Designing a Minibinder Against a DUF1905 Domain Protein

The target is a DUF1905 domain-containing protein from Flavobacteriales. The structures here are computed models, and every reported effect on binding comes from a calculated interface score, not from an experiment.

The site combines strands, helices and loops. It offers aromatic and aliphatic patches, polar groups, and many lysines and arginines. The binder is a minibinder of 74 residues, built from short helices.

Target sequence: MKIEFSVPLEKHDSSLGWYYIVYVPKNLIKELGKEKNLRVKVTYNNREISHVSVKSKGDVRFLVMNSQLRKALKLVEGELVQVKVELETGKYGMPMPEELALMLEQDEQADVHFHNLTPGKQRSLIFIVHKLKNVDSRIKKALGIVEHLNEFNGELDYRALNEKIKEVNQRTM

Starting binder sequence: NEAEKIADMFAFYYEYLKDEETREAALENFREDLIDMIKEYKEVMSSPEEYEEMKKYMKEEYGISLEEFLKLIQ

Predicted structure:
Amino acid sequence: MKIEFSVPLEKHDSSLGWYYIVYVPKNLIKELGKEKNLRVKVTYNNREISHVSVKSKGDVRFLVMNSQLRKALKLVEGELVQVKVELETGKYGMPMPEELALMLEQDEQADVHFHNLTPGKQRSLIFIVHKLKNVDSRIKKALGIVEHLNEFNGELDYRALNEKIKEVNQRTM
Amino acid sequence: NEAEKIADMFAFYYEYLKDEETREAALENFREDLIDMIKEYKEVMSSPEEYEEMKKYMKEEYGISLEEFLKLIQ
Repeated sequence: MKIEFSVPLEKHDSSLGWYYIVYVPKNLIKELGKEKNLRVKVTYNNREISHVSVKSKGDVRFLVMNSQLRKALKLVEGELVQVKVELETGKYGMPMPEELALMLEQDEQADVHFHNLTPGKQRSLIFIVHKLKNVDSRIKKALGIVEHLNEFNGELDYRALNEKIKEVNQRTM
Repeated sequence: NEAEKIADMFAFYYEYLKDEETREAALENFREDLIDMIKEYKEVMSSPEEYEEMKKYMKEEYGISLEEFLKLIQ
């Protein structure tokens, strides 16, 4: 599935605050199917990429644009945005960072532990590595995850995970 | 103790939710997991005694208001 459209960036006011969104045109909504939280890859203005869910409210489908993307695109409310939406085909619902993938490939025990986690937990751990821009930072975070999973026999103990990450960050590697 | 485990989990995710600039991106990846975990622990979350223990522990150990955290993930 792949759709492309150009729509204005809109500000959505709600009881929880306000967000910047783009609506999927009515004539394209059927292309998305009926899954309310369909995971997609979105390309904005042919350069900024986002891995998100397509949201639903009534008969309307839309995408939330986070503040970081809006600033990177230098967009203001009402400005037209070129949007390309593709089905997310990644195993985890987002791209697996190379540094984490390599560590799991090289450590069969950690690989088993990671893949025994629920998909949501897998995605959460992937995200905390993926969001880091610096390669050394991604390596340290991934190592903290792997060492924790091995020490705790595949269980997430969030206090211990935090302590392991802090420990690894302090190593002179 | 279940209340402390839940608080430790919330504190872990809070690290990635406290910055307004990146909150939306973090929520997009965490919300379903957080909601599912809150449902898994709903007996703790609905017990006045255990809820107050979790709230107190979260504030004392991490300096985090449980009520403010829950508003972030709604």

In the starting model, binder helix 1 lies near target residues Ser124, Ile128, Tyr158 and Arg159. Helix 2 runs past target Phe127 toward the strand residues Arg39, Val52, Ser53 and Lys55. Helix 3 reaches Arg159. This design is the first baseline. Each mutant below is compared with the baseline of its moment.

1. Problem: The mutant carries glutamine in place of Tyr16 on helix 1 and tyrosine in place of Asn29 on helix 2. Tyr16 packs against target Ile128 and Lys131 and hydrogen-bonds to Lys141, while Asn29 rests on target Phe127. What happens when the ring leaves one helix and another appears on the next?
Solution: The pair is predicted to strengthen binding, and both edits enter the baseline. Gln16 now packs on Phe127 and hydrogen-bonds to Lys131, while Tyr29 touches His51, Met94, Pro95 and Phe127. A likely reason is the larger aromatic surface at position 29, though the two edits are not separated and the pose also shifts.

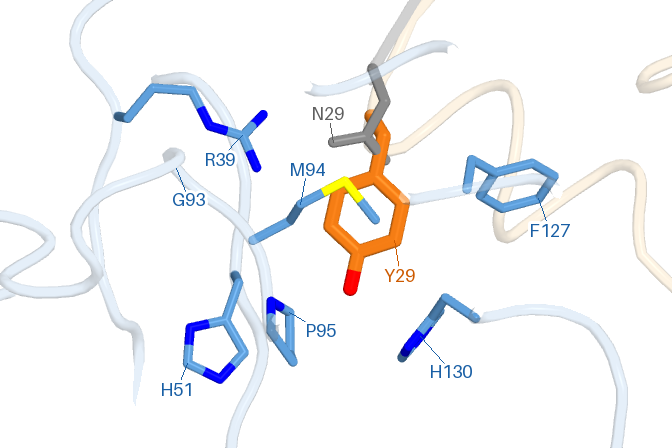
Tyrosine in place of Asn29 near target His51, Met94, Pro95 and Phe127, with the old side chain gray, the new one orange and the target's residues blue. Here and below, any dashes link polar atoms that lie close in one sampled model; some don't hold up in repeat predictions, and the text doesn't count them.

2. Problem: Next come alanine in place of Gln16 and glutamate in place of Tyr57 on helix 3. Gln16 packs on target Phe127 and hydrogen-bonds to Lys131; Tyr57 hydrogen-bonds to Arg159. Can a new charge at position 57 make up for a trimmed side chain at position 16?
Solution: This mutant is predicted to bind far worse, so the baseline stands. Glu57 does form a salt bridge with Arg159, and Ala16 still touches Phe127, but the bond to Lys131 is gone, and Phe30 loses contact with Arg123 and Ser124. Alanine has no polar side-chain group to offer Lys131, which may contribute; the share of each edit stays unknown.

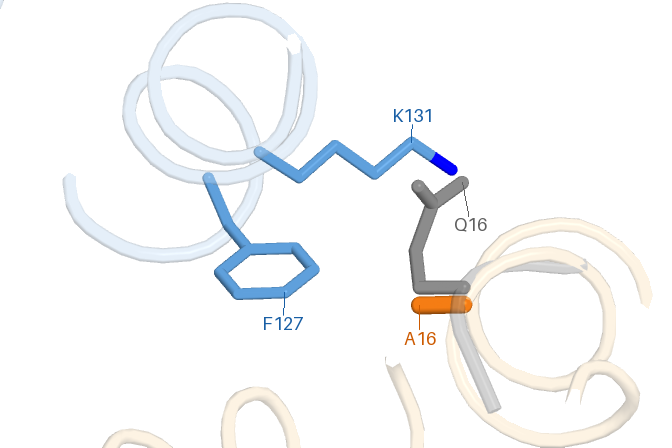
Alanine in place of Gln16 beside target Phe127 and Lys131, with the old binder laid onto the new pose.

3. Problem: One edit stands alone here, isoleucine in place of Phe12 on helix 1. Phe12 packs against target Ser124, Ile128, Tyr158 and Leu161. Both side chains are hydrophobic, so does it matter which one fills the spot?
Solution: It matters a great deal in the model: the edit is predicted to weaken binding severely, and Phe12 stays. The mutant has no reliably modelled pose, so its new contacts cannot be read. Isoleucine is smaller and lacks an aromatic ring, which probably leaves this patch less well covered.

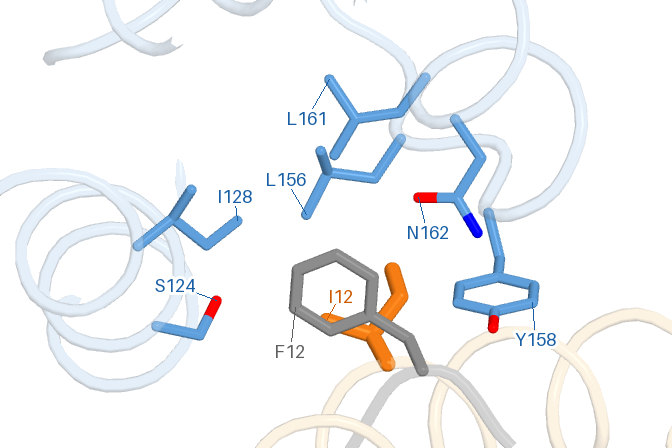
Isoleucine in place of Phe12 near target Ser124, Ile128, Tyr158 and Leu161.

4. Problem: Leucine now takes the place of Phe12, together with tyrosine in place of Met9, one helical turn earlier. Met9 packs on target Tyr158, and Phe12 covers Ser124, Ile128, Tyr158 and Leu161. Might a ring at position 9 stand in for the one removed at position 12?
Solution: The prediction says no, with binding much diminished and the baseline unchanged. Again the model gives no dependable placement from which to read contacts. The missing ring at position 12 is a plausible cause, since isoleucine alone fares badly there, but the effect of Tyr9 cannot be separated.

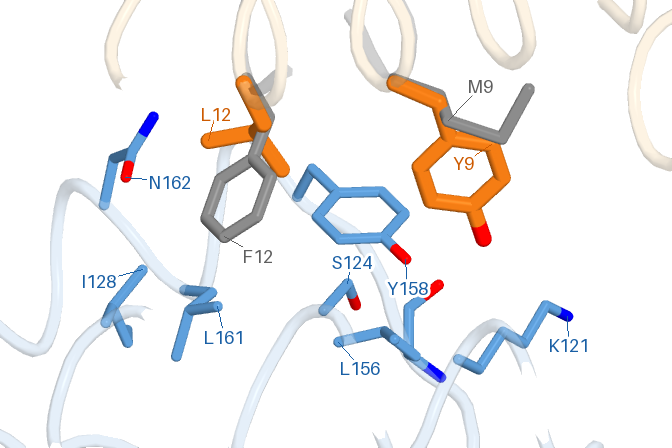
Leucine in place of Phe12 and tyrosine in place of Met9 near target Ser124, Ile128, Tyr158 and Leu161, with the mutant laid onto the baseline's pose.

5. Problem: Valine in place of Phe12 is paired with serine in place of Glu32 on helix 2. Phe12 has the same contacts as before. Glu32 packs on target Asn37 and Ser53 and forms a salt bridge with Lys55. What does the interface do with two smaller, uncharged side chains?
Solution: Predicted binding drops sharply, and neither edit is kept. No pose is firm enough to show what the new residues touch. Valine lacks the ring and serine lacks the negative charge that pairs with Lys55, so either loss could matter; the mutant cannot say which weighs more.

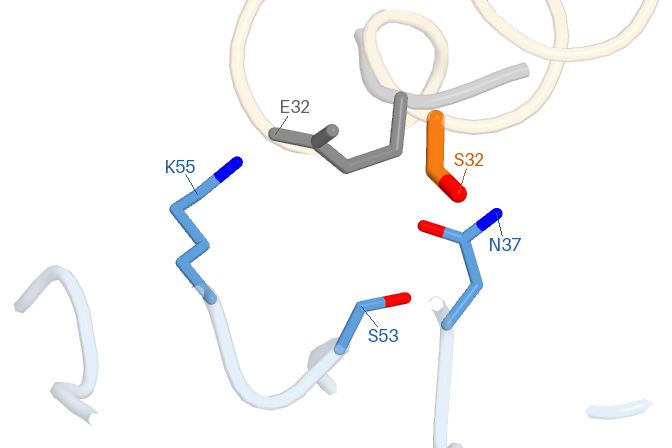
Serine in place of Glu32 near target Asn37, Ser53 and Lys55, with the mutant laid onto the baseline's pose.

6. Problem: The single edit is tyrosine in place of Arg31 on helix 2. Arg31 packs on target Leu16 and Trp18. Would a neutral aromatic residue do better or worse than a long, positively charged one?
Solution: Better: the edit is predicted to boost binding, and Tyr31 joins the baseline. It packs on target Val64 and Asn66. Nearby, Glu32 gains a hydrogen bond to Ser53, and the backbones of Glu28 and His51 pair, although Phe30 gives up Arg123 and Ser124. Tyrosine probably suits this spot because it adds aromatic surface without adding positive charge to a site rich in lysine and arginine.

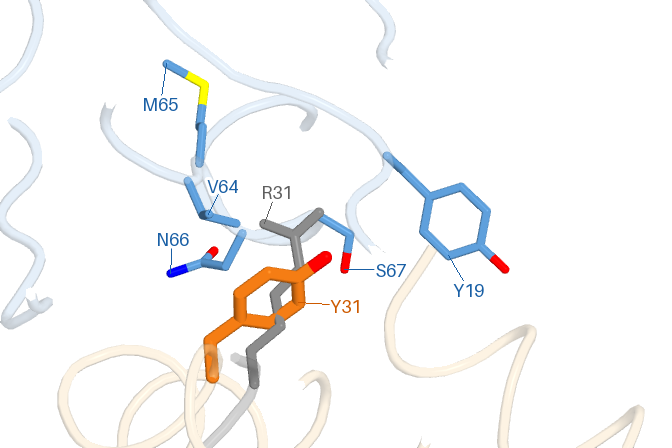
Tyrosine in place of Arg31 near target Val64 and Asn66, with the old binder laid onto the new pose.

7. Problem: Two conservative edits arrive together, leucine in place of Met9 and aspartate in place of Glu24 at the start of helix 2. Met9 packs on target Tyr158. Glu24 makes no favorable contact and sits near Glu48 of the target, a like charge. Are such small changes harmless?
Solution: They are not, according to the model, which expects far weaker binding; the baseline keeps Met9 and Glu24. Leu9 still packs on Tyr158, and Asp24 even gains a hydrogen bond to the backbone of Ser67. But the pose shifts, and Asp8 loses its salt bridge with Arg159. That lost charge pairing may explain part of the drop, though neither edit can be blamed alone.

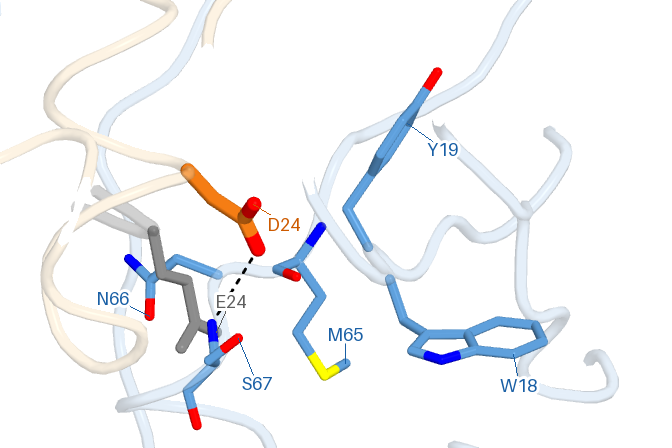
Aspartate in place of Glu24 near target Asn66 and Ser67, with the old binder laid onto the new pose.

8. Problem: Lysine in place of Ile38, toward the end of helix 2, is tested by itself. Ile38 has no lasting contact with the target. Is a position that touches nothing free to change?
Solution: Not entirely, since the edit is predicted to weaken binding, by a plain rather than a large margin, and Ile38 remains. Lys38 only grazes target Leu16. The pose shifts, and Glu28 loses both its packing on His51 and its backbone pairing there. Adding positive charge beside an already basic site may be unhelpful, but the contacts do not settle the cause.

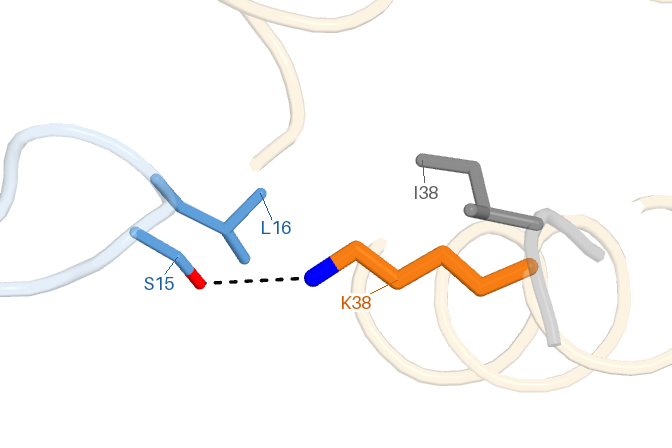
Lysine in place of Ile38 near target Ser15 and Leu16, with the old binder laid onto the new pose.

9. Problem: Leucine in place of Tyr29 is combined with serine in place of Glu61 on helix 3. Tyr29 packs on target His51, Met94 and Pro95, and its backbone hydrogen-bonds to Arg39. Glu61 forms a salt bridge with Arg159. How much rests on this ring and this charge?
Solution: Together, a lot: the mutant is predicted to bind far worse, and the baseline holds. Leu29 packs on Met94 and Phe127 but misses His51 and Pro95, while Ser61 has no steady partner. The pose moves, and Asp8 also loses Arg159. Serine cannot supply the negative charge that Arg159 favors, a probable factor, yet the two edits remain entangled.

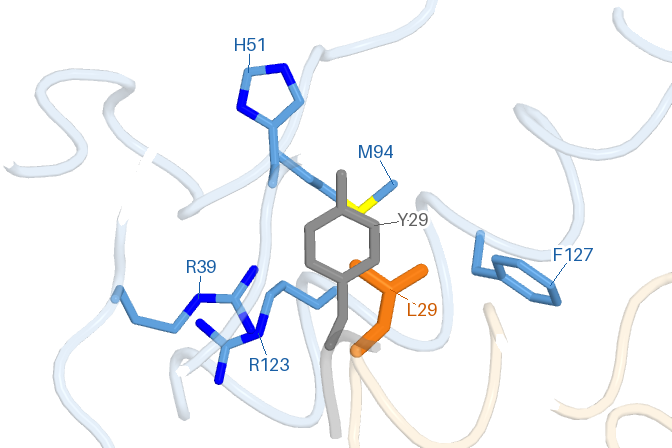
Leucine in place of Tyr29 near target Arg39, His51, Met94 and Phe127, with the old binder laid onto the new pose.

10. Problem: Asparagine in place of Glu24 comes with phenylalanine in place of Ala26, both on helix 2. Glu24 still sits near target Glu48 without a favorable contact, and Ala26 packs on Phe127. Is there room here for less charge and more bulk?
Solution: The model suggests there is, as the pair is predicted to bind better, and both edits join the baseline. Asn24 makes only slight contact with target Gln68, and Phe26 packs on Phe127. Elsewhere Phe12 regains Leu161 and Tyr13 hydrogen-bonds to Tyr158. A larger aromatic side chain against Phe127 is a reasonable explanation, but the gain belongs to the pair.

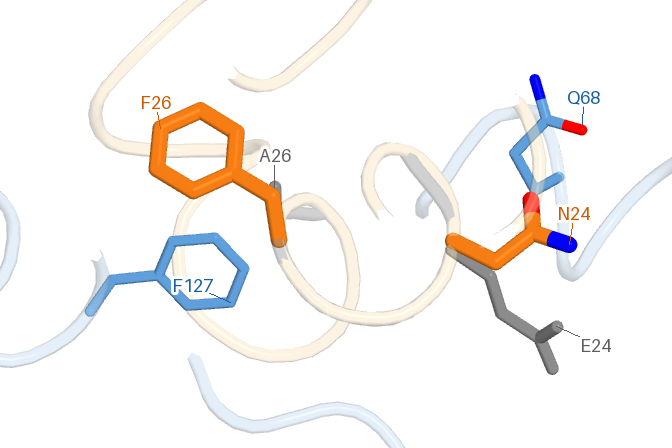
Asparagine in place of Glu24 and phenylalanine in place of Ala26 near target Gln68 and Phe127.

11. Problem: Now glutamine replaces Asp8 on helix 1, and glutamate takes the place of Gln74 at the chain's end. Asp8 forms a salt bridge with target Arg159. Gln74 packs on Trp18, and its backbone hydrogen-bonds to Lys71. Can a neutral side chain of similar polarity serve at position 8?
Solution: Binding is predicted to be far worse, so both original residues stay. Gln8 still packs on Arg159 but without the salt bridge, while Glu74 keeps Trp18 and its backbone reaches both Ser67 and Lys71. With contacts at position 74 largely intact, the missing charge at position 8 is the likelier cause, though not an isolated one.

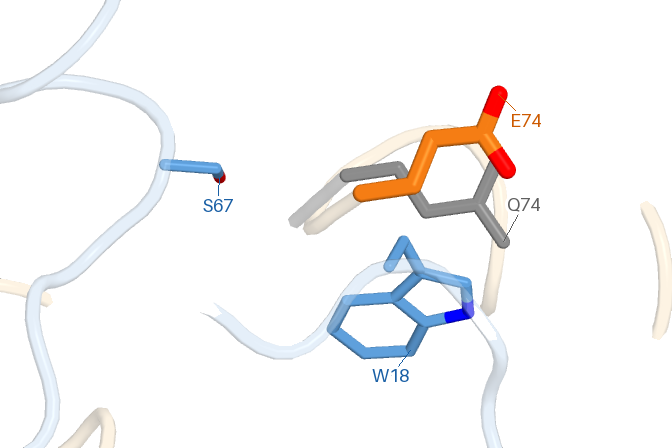
Glutamate in place of Gln74 near target Trp18 and Ser67.

12. Problem: The mutant has arginine in place of Asn24 and phenylalanine in place of Asp33, both on helix 2. Asn24 has only a slight contact with target Gln68; Asp33 forms a salt bridge with Arg123. Does more aromatic surface help at position 33 too?
Solution: Here the combination is predicted to diminish binding greatly, and neither edit is adopted. Arg24 touches Gln68 as lightly as before. Phe33 packs on Gly120 but can no longer pair with Arg123. Losing a negative charge beside an arginine is a plausible reason, with some doubt left by the companion edit.

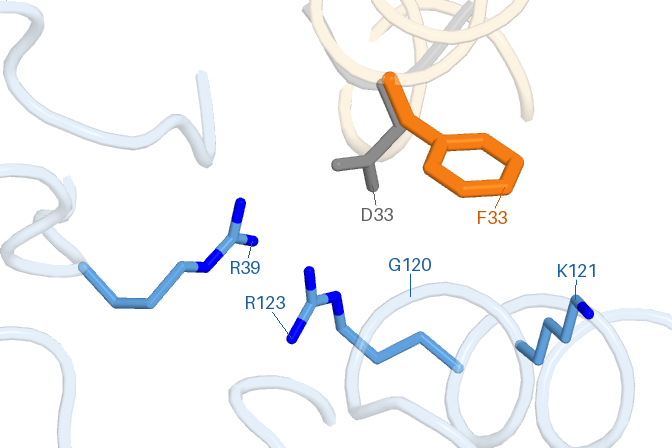
Phenylalanine in place of Asp33 near target Gly120 and Arg123.

13. Problem: Tryptophan in place of Glu32 is examined alone. In the current baseline Glu32 forms salt bridges with target Arg39 and Lys55, hydrogen-bonds to the backbone of Ser53, and packs on Val52, Ser53, Lys55 and Val64. Could a large ring make better use of the two valines?
Solution: It is predicted to do much worse, and Glu32 remains. Trp32 does pack on Val52, Val64 and Met65, but both salt bridges and the bond to Ser53 vanish. Hydrophobic contact probably cannot repay the lost charge pairing between two basic residues.

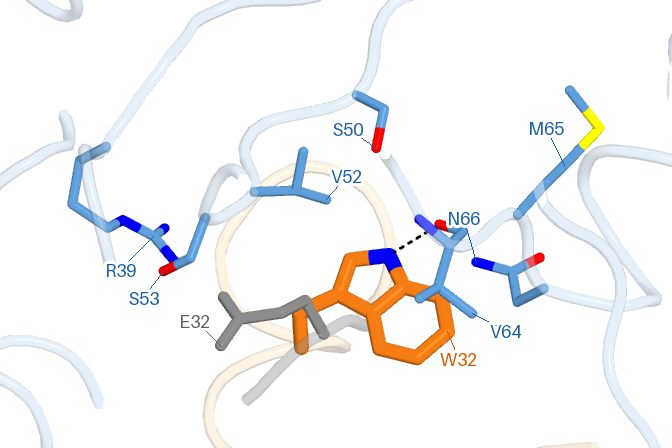
Tryptophan in place of Glu32 near target Arg39, Val52, Ser53, Val64 and Met65.

14. Problem: Glutamate in place of Gln16 is joined by lysine in place of Glu32. Gln16 packs on target Phe127 and hydrogen-bonds to Lys131, and Glu32 has the salt bridges and packing just described. What follows from adding a negative charge on helix 1 and reversing one on helix 2?
Solution: A severe loss of binding is predicted, and the baseline does not change. The model offers no trustworthy pose, so any new contact is unknown. Lysine would bring positive charge toward Arg39 and Lys55, a likely source of repulsion; whether Glu16 helps or harms is hidden by its partner.

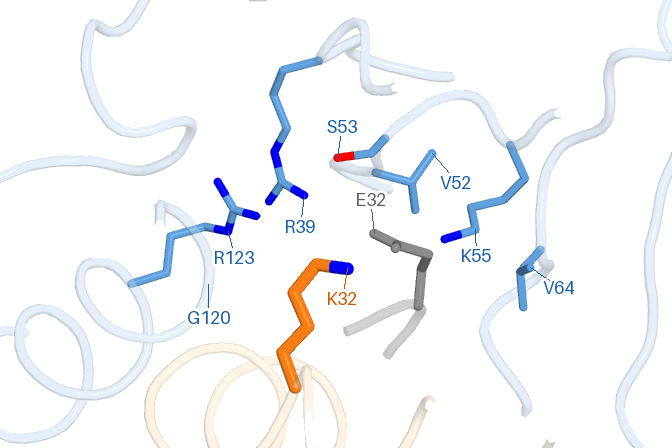
Lysine in place of Glu32 near target Arg39, Val52, Ser53 and Lys55, with the mutant laid onto the baseline's pose.

15. Problem: Valine replaces both Asp8 on helix 1 and Glu28 on helix 2. Asp8 holds its salt bridge with target Arg159, while Glu28 packs on His51 and pairs with it backbone to backbone. Can two acidic residues give way to small hydrophobic ones?
Solution: The model expects binding to be far weaker, and both acids stay. No pose is clear enough to reveal new contacts. Valine cannot form a salt bridge with Arg159, which fits the result, but the part played by position 28 is unresolved.

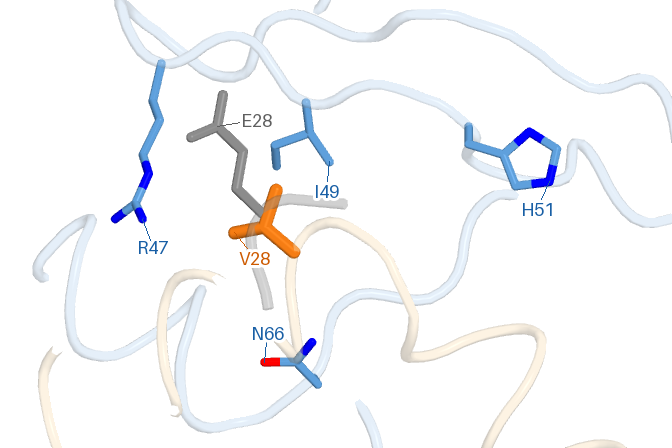
Valine in place of Glu28 near target His51 and Asn66.

The overall best design is therefore the baseline that holds Gln16, Asn24, Phe26, Tyr29 and Tyr31. It is predicted to bind far better than the starting design, and its modelled interface is confident.

Final binder sequence: NEAEKIADMFAFYYEQLKDEETRNAFLEYFYEDLIDMIKEYKEVMSSPEEYEEMKKYMKEEYGISLEEFLKLIQ

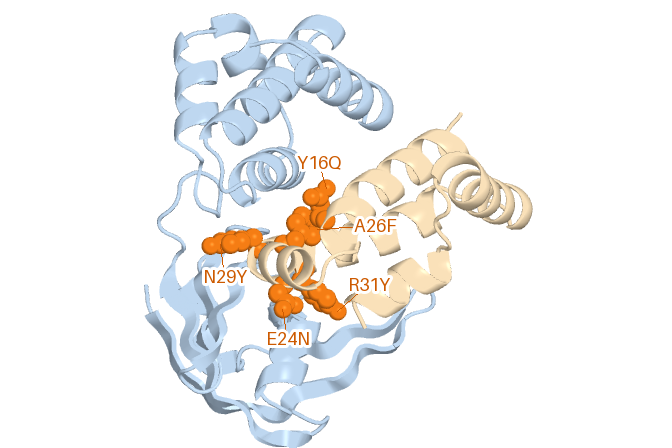
The whole final complex, with the target pale blue, the binder pale orange and the side chains that differ from the start shown as orange spheres.

What does this target want from a binder? The predictions favor a phenylalanine at position 12, set among target Ser124, Ile128, Tyr158 and Leu161. Isoleucine alone fares badly there, and leucine and valine do so in company. They also favor glutamate at position 32, between Arg39 and Lys55: tryptophan alone costs much, and serine and lysine appear only in mutants that fare poorly.

Around Arg159, acidic residues look valuable at positions 8 and 61, with Tyr57 and Tyr62 adding hydrogen bonds. Asp33 plays a similar part beside Arg123. The evidence for positions 8, 33 and 61 comes from paired edits, and position 62 is never varied.

Aromatic side chains suit certain places on helix 2. Tyr31 earns its place alone, near Val64 and Asn66. Tyr29, near His51, Met94 and Pro95, and Phe26, against Phe127, arrive in favorable pairs, so their separate worth is less sure. Gln16, which reaches Phe127 and Lys131, carries the same doubt.

The predictions advise against trimming Phe12, removing or reversing the charge at Glu32, and adding a lysine at position 38, even though Ile38 has no steady contact. More broadly, they favor matching each patch: acids beside the arginines and lysines, rings on the hydrophobic surface, and no assumption that one can replace the other.